# Side-chain replacements in a minibinder against a CENP-V/GFA domain-containing protein

The target was a CENP-V/GFA domain-containing protein from Gammaproteobacteria.

Target sequence: MENIKGSCLCGSVEYEIVDDLKYAGYCHCSECRRWTGSPFSASGGVAATDFTLLKGKEHLKSYKKGVNSDAYFCQQCSSMVYGDVPDYGMTYVLLGTLDTSPTLRPQWHIYTDYKVDWFEISDNLPQHKENIT

Starting binder sequence: MKKIIYKATYEVEGFILEAEEVIVKSDNKIAVIMTILDKDGEEKLGFVSVLRDEDGDYSALLMVINADEIGLDVEKIKERAYEIADEILEELNQ

Modelled complex:
């Protein structure tokens, strides 16, 4: 499979993933909204060994997102780039940081109970009030 | 962290679990990652990652699109995923 490259806003952090997302979707929860400054986060996950940090490890800072999850951002430009769920061998990336489109497209919206009222979903994807499982 | 390529397919309740990767971590934790496919093996419906922790206990991270609508029993998929992971790890002597 062809790899997809991604980066932060300033280019100091670069990574690549194998084009084999295990999932992709939109999360409307209040945490994701605050983190992105947007109506939702758009993310997709790969096996952790399918993610490679190419450049800028020294510019990465992390935020501990619960017990089993860390999220990483570039300290130079504040871009949130990726996170991991290390026990389960998964890494997720924010889809907006990818240079080209992954084969798997977003599949769902979750936590739509927390959706802001000034944004309207216009696609036909499944909507879940909370998590999909 | 070490990746072992393990390609196998399994049927469960009219769906397919496709095992492709086993990730061995330095702290004796092992993750078995499986794709959940429709009955024809064509549409990616979700995934399950089964963790065997350092004490040998199993847990799972699972995400499935529209489980209720497509008649997918999440608990049965999870139970089968544990059996599959155990079988794979026994075969790999992990």
């Amino acid at each position: 499979m062809e790899n997809i490259k991604g980066s932060c806003l300033c280019g100091s952090v670069e990574y690549e993933i194998v084009d084999d997302l295990k999932y992709a979707g939109y999360c409307h929860c209040s945490e994701c909204r605050r983190w992105t400054g947007s109506p939702f986060s758009a993310s997709g996950g790969v096996a952790a060994t399918d993610f490679t940090l190419l450049k800028g490890k020294e510019h990465l800072k992390s935020y501990k997102k619960g017990v089993n999850s860390d999220a990483y951002f570039c300290q130079q430009c504040s871009s949130m780039v990726y996170g991991d769920v290390p026990d389960y061998g998964m890494t997720y990336v924010l889809l907006g940081t990818l240079d080209t489109s992954p084969t798997l497209r977003p599949q769902w919206h979750i936590y739509t109970d927390y959706k802001v009222d000034w944004f309207e979903i216009s696609d036909n994807l499944p909507q879940h009030k909370e998590n999909i499982t | 962290m070490k990746k072992i390529i393990y390609k196998a397919t399994y049927e469960v309740e009219g769906f397919i679990l496709e095992a492709e990767e086993v990730i061995v971590k330095s702290d004796n934790k092992i993750a078995v990652i499986m794709t959940i496919l429709d009955k024809d093996g064509e549409e990616k419906l979700g995934f399950v990652s089964v963790l065997r922790d350092e004490d040998g206990d199993y847990s799972a991270l699972l995400m499935v699109i529209n489980a209720d609508e497509i008649g997918l029993d999440v608990e049965k998929i999870k139970e089968r995923a544990y059996e599959i992971a155990d079988e794979i790890l026994e075969e790999l002597n992990q």

All structures and binding outcomes here were predicted by computer, not measured at the bench.

## F47Y

Once F47Y was made, the predicted interaction stayed about as strong as in the starting design, which remained the reference. In binder strand 4, both Phe47 and Tyr47 lay against the target's Lys22, Tyr23 and Met90. The added hydroxyl found no hydrogen-bond partner on the target.

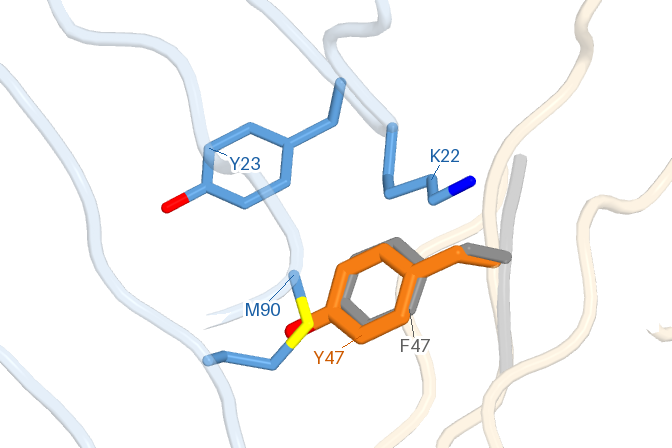
F47Y beside target Lys22, Tyr23 and Met90, with the old side chain gray, the new one orange and target residues blue. Only one of the repeated predictions is pictured each time, with dashes for its possible hydrogen bonds; the text goes by what most predictions agree on, which may be fewer bonds.

## K44D and F47W

The binding outlook for K44D with F47W was strongly negative, and no reliable complex could be modelled. The binder's loop residue Lys44 had formed a salt bridge with target Asp20 and a hydrogen bond to the Leu21 backbone. Aspartate might have repelled Asp20, or tryptophan might have crowded position 47, but this mutant could not distinguish the two.

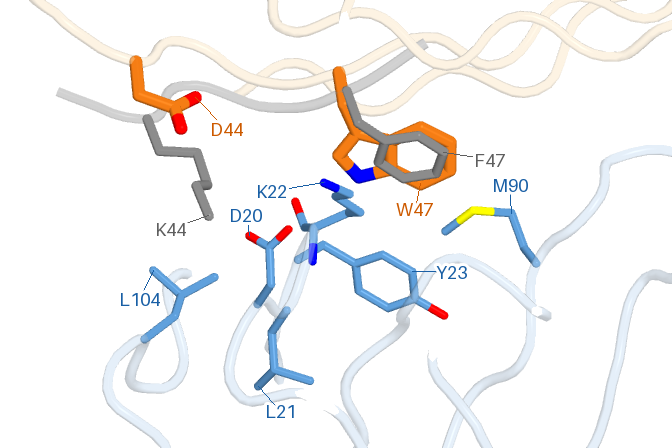
K44D and F47W with target Asp20, Leu21, Lys22, Tyr23 and Met90.

## F47M and I65A

Carrying F47M and I65A, the modelled complex appeared more stable, and this mutant became the reference. Met47 kept the phenylalanine's partners, perhaps fitting them better through its flexibility. In strand 5, Ile65 had touched target Gln107, Trp108 and Pro126, whereas Ala65 rested on Trp108. Binder Lys44 gained packing against target Lys22 and Leu104, while binder Val64 lost Thr133. Neither replacement could be credited alone.

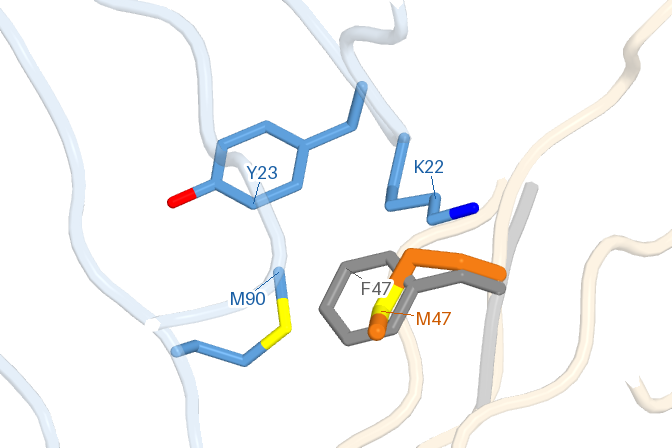
F47M with target Lys22, Tyr23 and Met90.

## M1Y, I33Y and M47W

After M1Y, I33Y and M47W, the binder was predicted to bind far more loosely, with no dependable placement on the target. Met1 had touched target Ala48 and Thr49, while Ile33, in strand 3, shared target Lys22 and Met90 with Met47. Two large rings may have overfilled that shared patch.

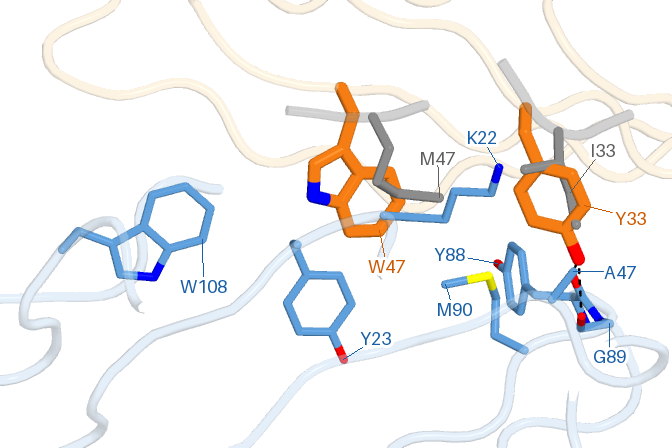
I33Y and M47W with target Lys22, Tyr23, Ala47 and Met90.

## I23Y, M47W and S49W

Once I23Y, M47W and S49W were introduced, the predicted interaction was severely undermined. Tyr23, in binder strand 2, kept target Thr49 but exchanged Gly89 for Ala47. Trp47 hydrogen-bonded to the target's Lys22 backbone but left Met90. Trp49 reached Lys22 and Met90, giving up the serine's hydrogen bond to the Tyr88 backbone. Binder Lys3 also lost its salt bridge to target Asp50, suggesting that the added bulk had shifted the binder.

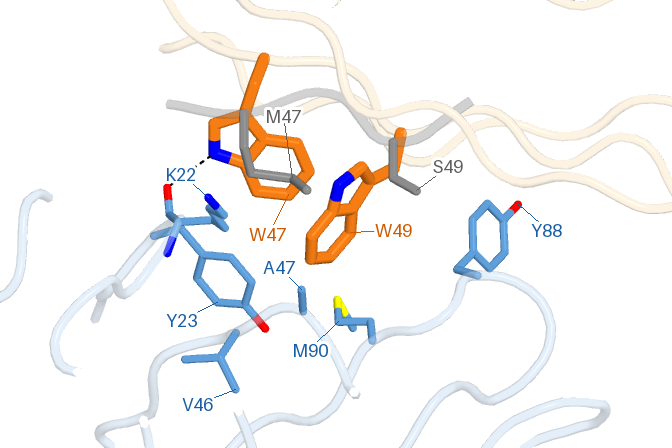
S49W and M47W with target Lys22, Tyr23, Tyr88 and Met90.

## K3R

For K3R, the predicted effect on binding was neutral, and the reference was kept. In binder strand 1, arginine reproduced lysine's packing on target Thr49 and its salt bridge with Asp50. Either long, positive side chain seemed to serve.

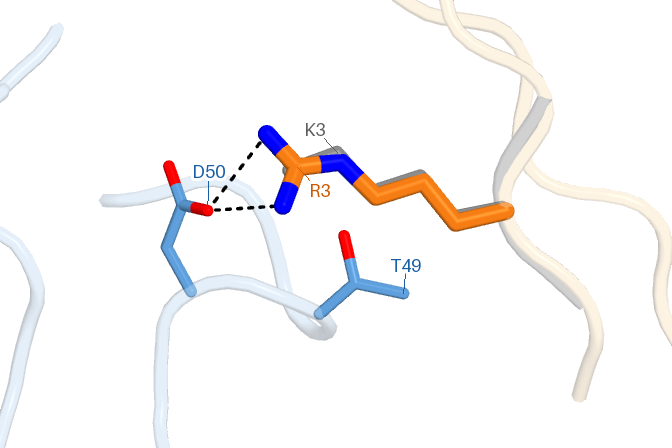
K3R with target Thr49 and Asp50.

## A31Y and A60R

With A31Y and A60R, the modelled complex appeared much less stable than the reference. Ala31, in binder strand 3, had rested on target Tyr88. Tyr31 spread across Asp87, Tyr88 and Gly89 and hydrogen-bonded to the Pro86 backbone. Arg60 made a backbone hydrogen bond to Tyr88, which Ala60 had only grazed.

However, binder Lys25 lost its own bond to Pro86, and binder Met1 and Ile23 lost packing. The new contacts may have come at the expense of the overall fit.

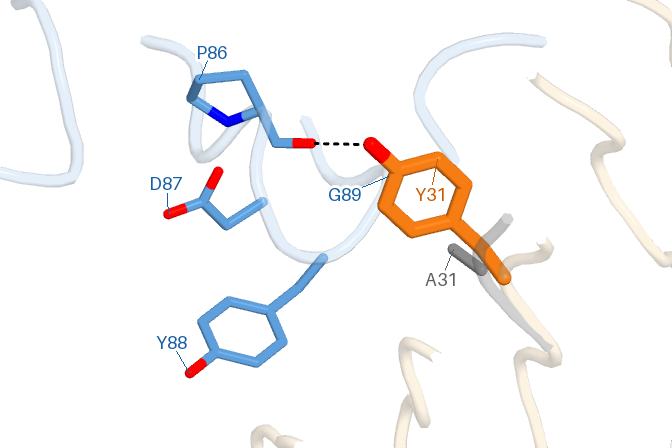
A31Y with target Pro86, Asp87, Tyr88 and Gly89.

## I33V and K44Q

After I33V and K44Q, the binder was expected to bind about as before, so neither was carried forward. The shorter Val33 kept target Lys22 and Met90 but no longer reached Ala47. Gln44 gave up the salt bridge to target Asp20 and hydrogen-bonded to the backbone of Lys22 as well as Leu21. The tie could have reflected either harmless changes or opposing ones.

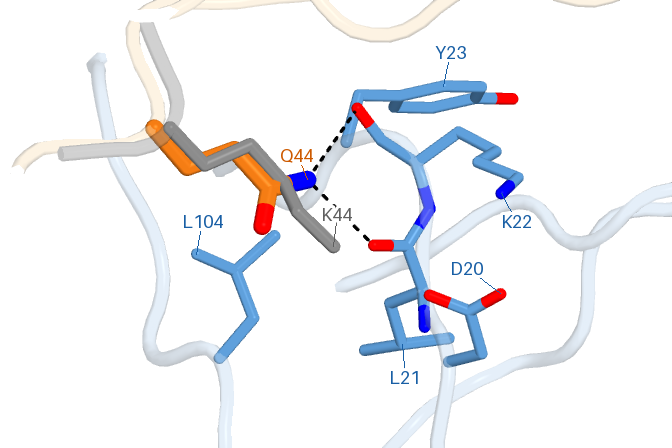
K44Q with target Asp20, Leu21, Lys22 and Leu104.

## K44S and L51K

Once K44S and L51K were in place, the predicted interaction was preserved, and the reference stood. Ser44 hydrogen-bonded to target Gln107 but lost the lysine's contacts with Asp20, Leu21, Lys22 and Leu104. In binder strand 4, Lys51 retained the leucine's packing on target Asp87 and Tyr88 and added a salt bridge to Asp87. Gains and losses may have balanced.

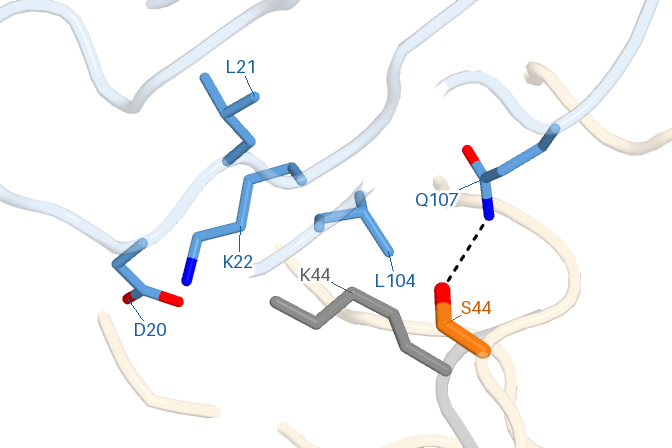
K44S with target Asp20, Leu21, Lys22, Leu104 and Gln107.

## I33E

The outlook for I33E was sharply negative, with no trustworthy complex predicted. Binder Ile33 had nestled among target Lys22, Ala47 and Met90. Although glutamate might seem a natural partner for Lys22, this site probably needed nonpolar packing, and burying a charge means paying to strip away its water.

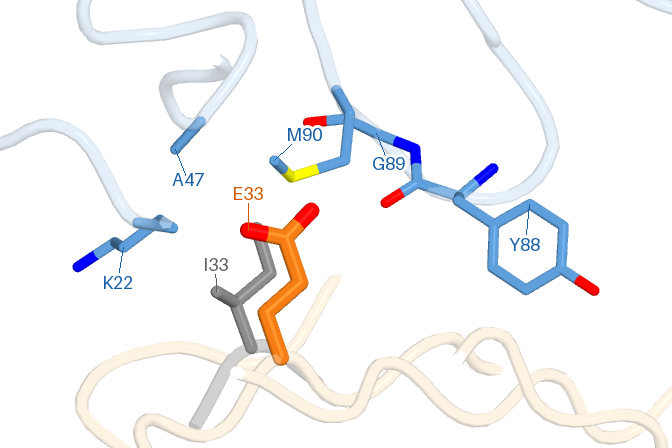
I33E with target Lys22, Ala47 and Met90.

## K44Q

Carrying K44Q alone, the complex was predicted to be more stable, making this mutant the new reference. Like the lysine, Gln44 touched target Leu104 and made a backbone hydrogen bond to Gln107. Its hydrogen bonds to the target's Leu21 and Lys22 backbone, well suited to a neutral amide, apparently outweighed the lost Asp20 salt bridge. The result also implied that I33V had cancelled this benefit earlier.

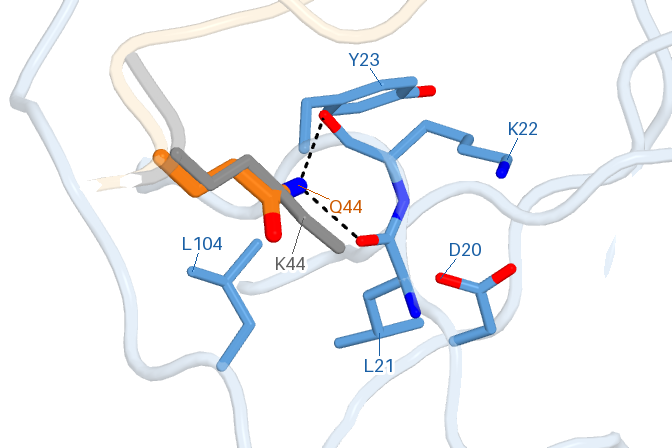
K44Q with target Asp20, Leu21, Lys22 and Leu104.

## S59A

After S59A, predicted binding was looser. Ser59, in binder strand 5, had hydrogen-bonded to target Tyr88, whereas alanine could only rest against it. Because only a hydroxyl was removed, that bond was the likely source of the difference.

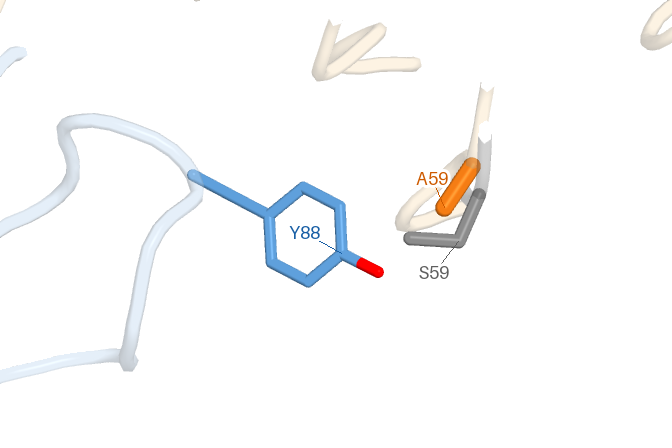
S59A with target Tyr88.

## E20D and I33A

Once E20D and I33A were made, the computed interaction was greatly weakened. In binder strand 2, aspartate behaved like the glutamate before it, pairing with target Lys22 while sitting near the like-charged target Asp20. Ala33 lost target Lys22 and Ala47 and scarcely reached Met90. That missing packing was the likelier cause, consistent with the other replacements of Ile33.

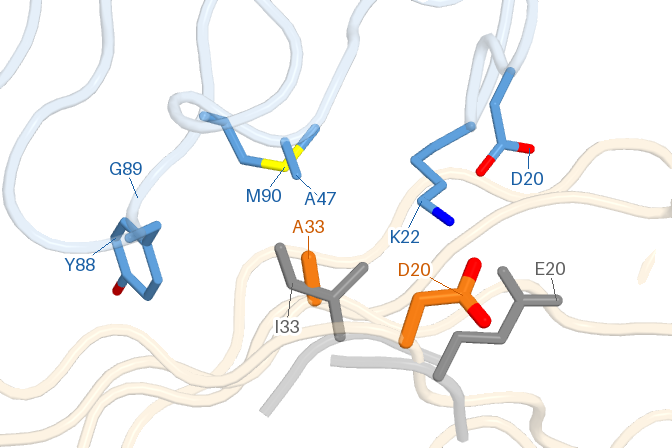
I33A and E20D with target Asp20, Lys22, Ala47 and Met90.

## T35E and M63S

For T35E with M63S, the binding prediction was strongly unfavorable. In binder strand 3, Thr35 had only brushed target Lys22. Glu35 formed a salt bridge with it but also approached the negative Asp20. In strand 5, Met63 had spanned target Tyr23, Trp108 and Ile132, while Ser63 reached only Tyr23. Both charge repulsion and lost hydrophobic packing could have contributed.

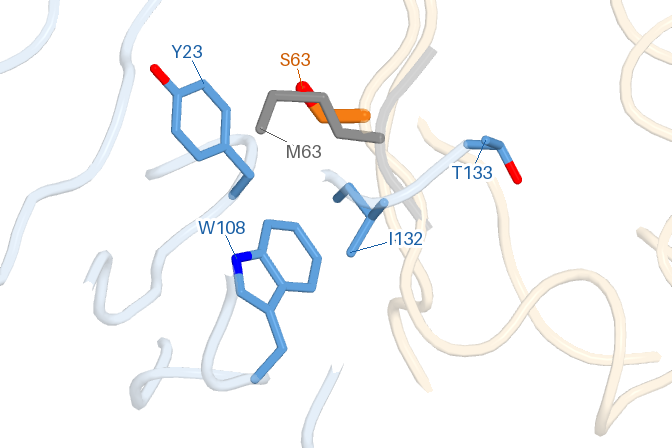
M63S with target Tyr23, Trp108 and Ile132.

## E20D, L51M and A60P

With E20D, L51M and A60P, the modelled complex appeared less stable than the reference. Binder Asp20 kept the same charged neighbors, Met51 still lay on target Asp87 and Tyr88, and Pro60 remained at the fringe of Tyr88. The contacts did not explain the decline, although proline lacks a backbone NH and may have disturbed strand 5.

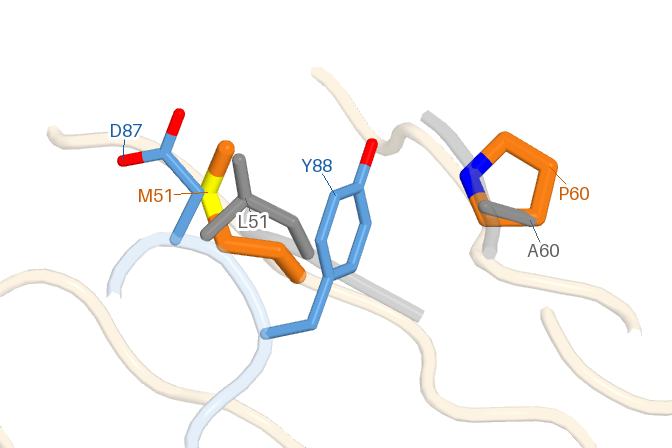
L51M and A60P with target Asp87 and Tyr88.

## K3H, Q44V and M47Q

After K3H, Q44V and M47Q, the binder was expected to bind much more weakly, and no convincing complex emerged. Mostly uncharged histidine would be a poorer partner for target Asp50, valine could not make the side-chain hydrogen bonds of Gln44, and Gln47 would bring a polar group to target Tyr23 and Met90. Any of these could have mattered.

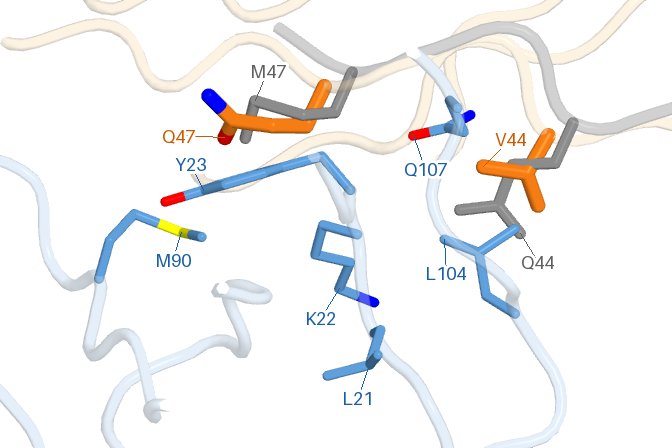
Q44V and M47Q with target Leu21, Lys22, Tyr23, Met90 and Gln107.

## S49V

Once S49V was introduced, the predicted interaction was weakened. Valine, in binder strand 4, still touched target Tyr88 but could not make the serine's hydrogen bond to its backbone. Trp49 had lost the same bond, so a small hydrogen-bond donor seemed best suited here.

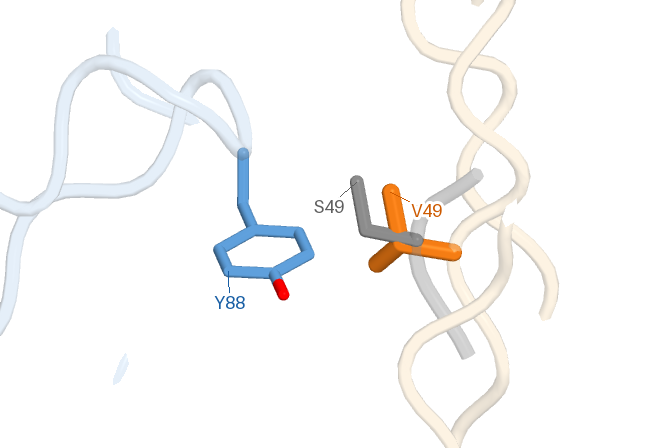
S49V with target Tyr88.

## S59G and V64A

The predicted binding outlook for S59G with V64A was negative. Both shortened side chains in binder strand 5: Gly59 lost the hydrogen bond to target Tyr88, and Ala64 drew back from target Thr133, which Val64 had touched in the current reference. The result echoed S59A, although the contribution of V64A was not isolated.

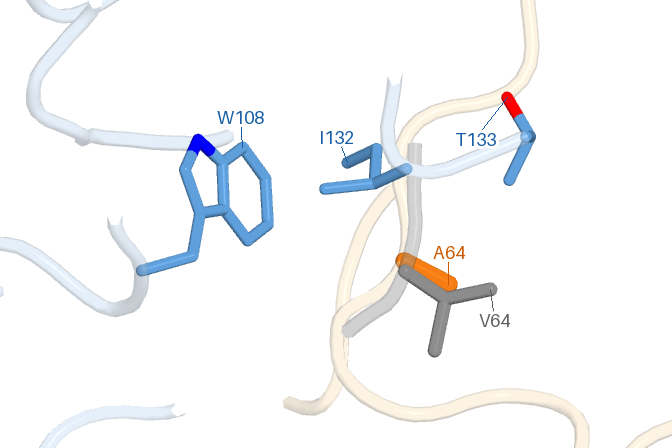
V64A with target Trp108, Ile132 and Thr133.

## K25N, L51M and V64L

Carrying K25N, L51M and V64L, the modelled complex appeared more stable, and this mutant became the reference. In binder strand 2, Asn25 gave up the lysine's hydrogen bond to the target's Pro86 backbone and its packing on Asp87. Met51 kept target Asp87 and Tyr88, while Leu64 only skimmed Trp108, Ile132 and Thr133. Binder Ile23 regained target Gly89, and binder Ala65 lost Pro126. These contacts did not readily explain the gain, and no single replacement could claim it.

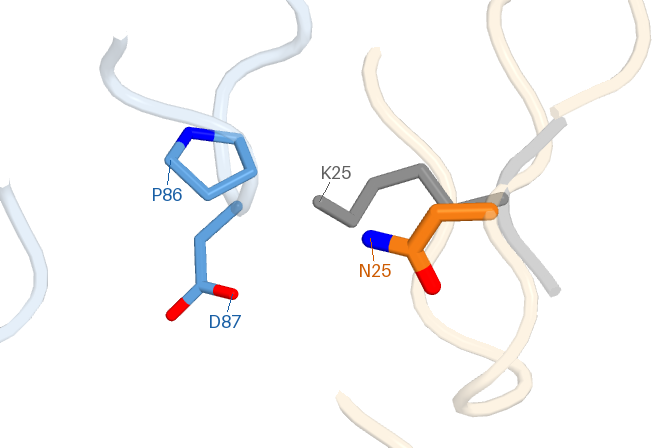
K25N with target Pro86 and Asp87.

## The final design

The best design combined K25N, K44Q, F47M, L51M, V64L and I65A. It was predicted to bind far better than the starting design, with a confidently modelled interface.

Final binder sequence: MKKIIYKATYEVEGFILEAEEVIVNSDNKIAVIMTILDKDGEEQLGMVSVMRDEDGDYSALLMLANADEIGLDVEKIKERAYEIADEILEELNQ

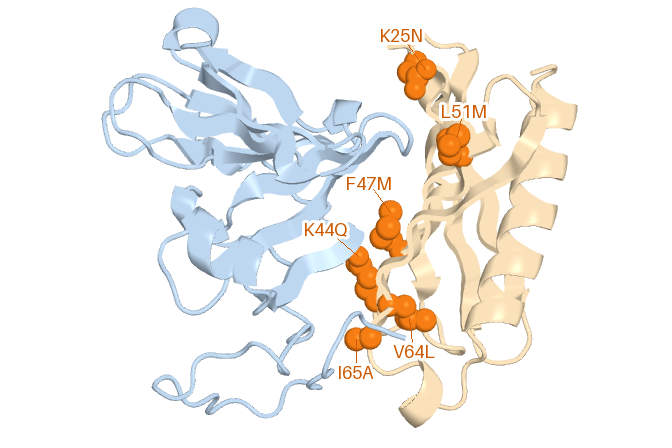
The whole final complex, with the target pale blue, the binder pale orange and side chains that differ from the start as orange spheres.

## What the target wanted from a binder

The predictions favored medium-sized nonpolar side chains against the target's Lys22, Tyr23 and Met90: isoleucine at binder position 33 and methionine at 47, where phenylalanine and tyrosine also seemed workable. Binder Met63 extended this packing to target Trp108 and Ile132, though it was never tested alone.

They also favored well-placed neutral hydrogen bonds, from binder Gln44 to the target's Leu21 and Lys22 backbone and from binder Ser49 and Ser59 to target Tyr88. At binder position 3, lysine or arginine suited target Asp50.

The predictions argued against charging or shrinking binder position 33 and against removing either serine hydroxyl. Mutants with large aromatics at 31, 33 or 49, tryptophan at 47 or proline at 60 also fared poorly, though always alongside other replacements. Added salt bridges and extra contacts did not reliably improve predicted binding, and a close fit appeared to matter more.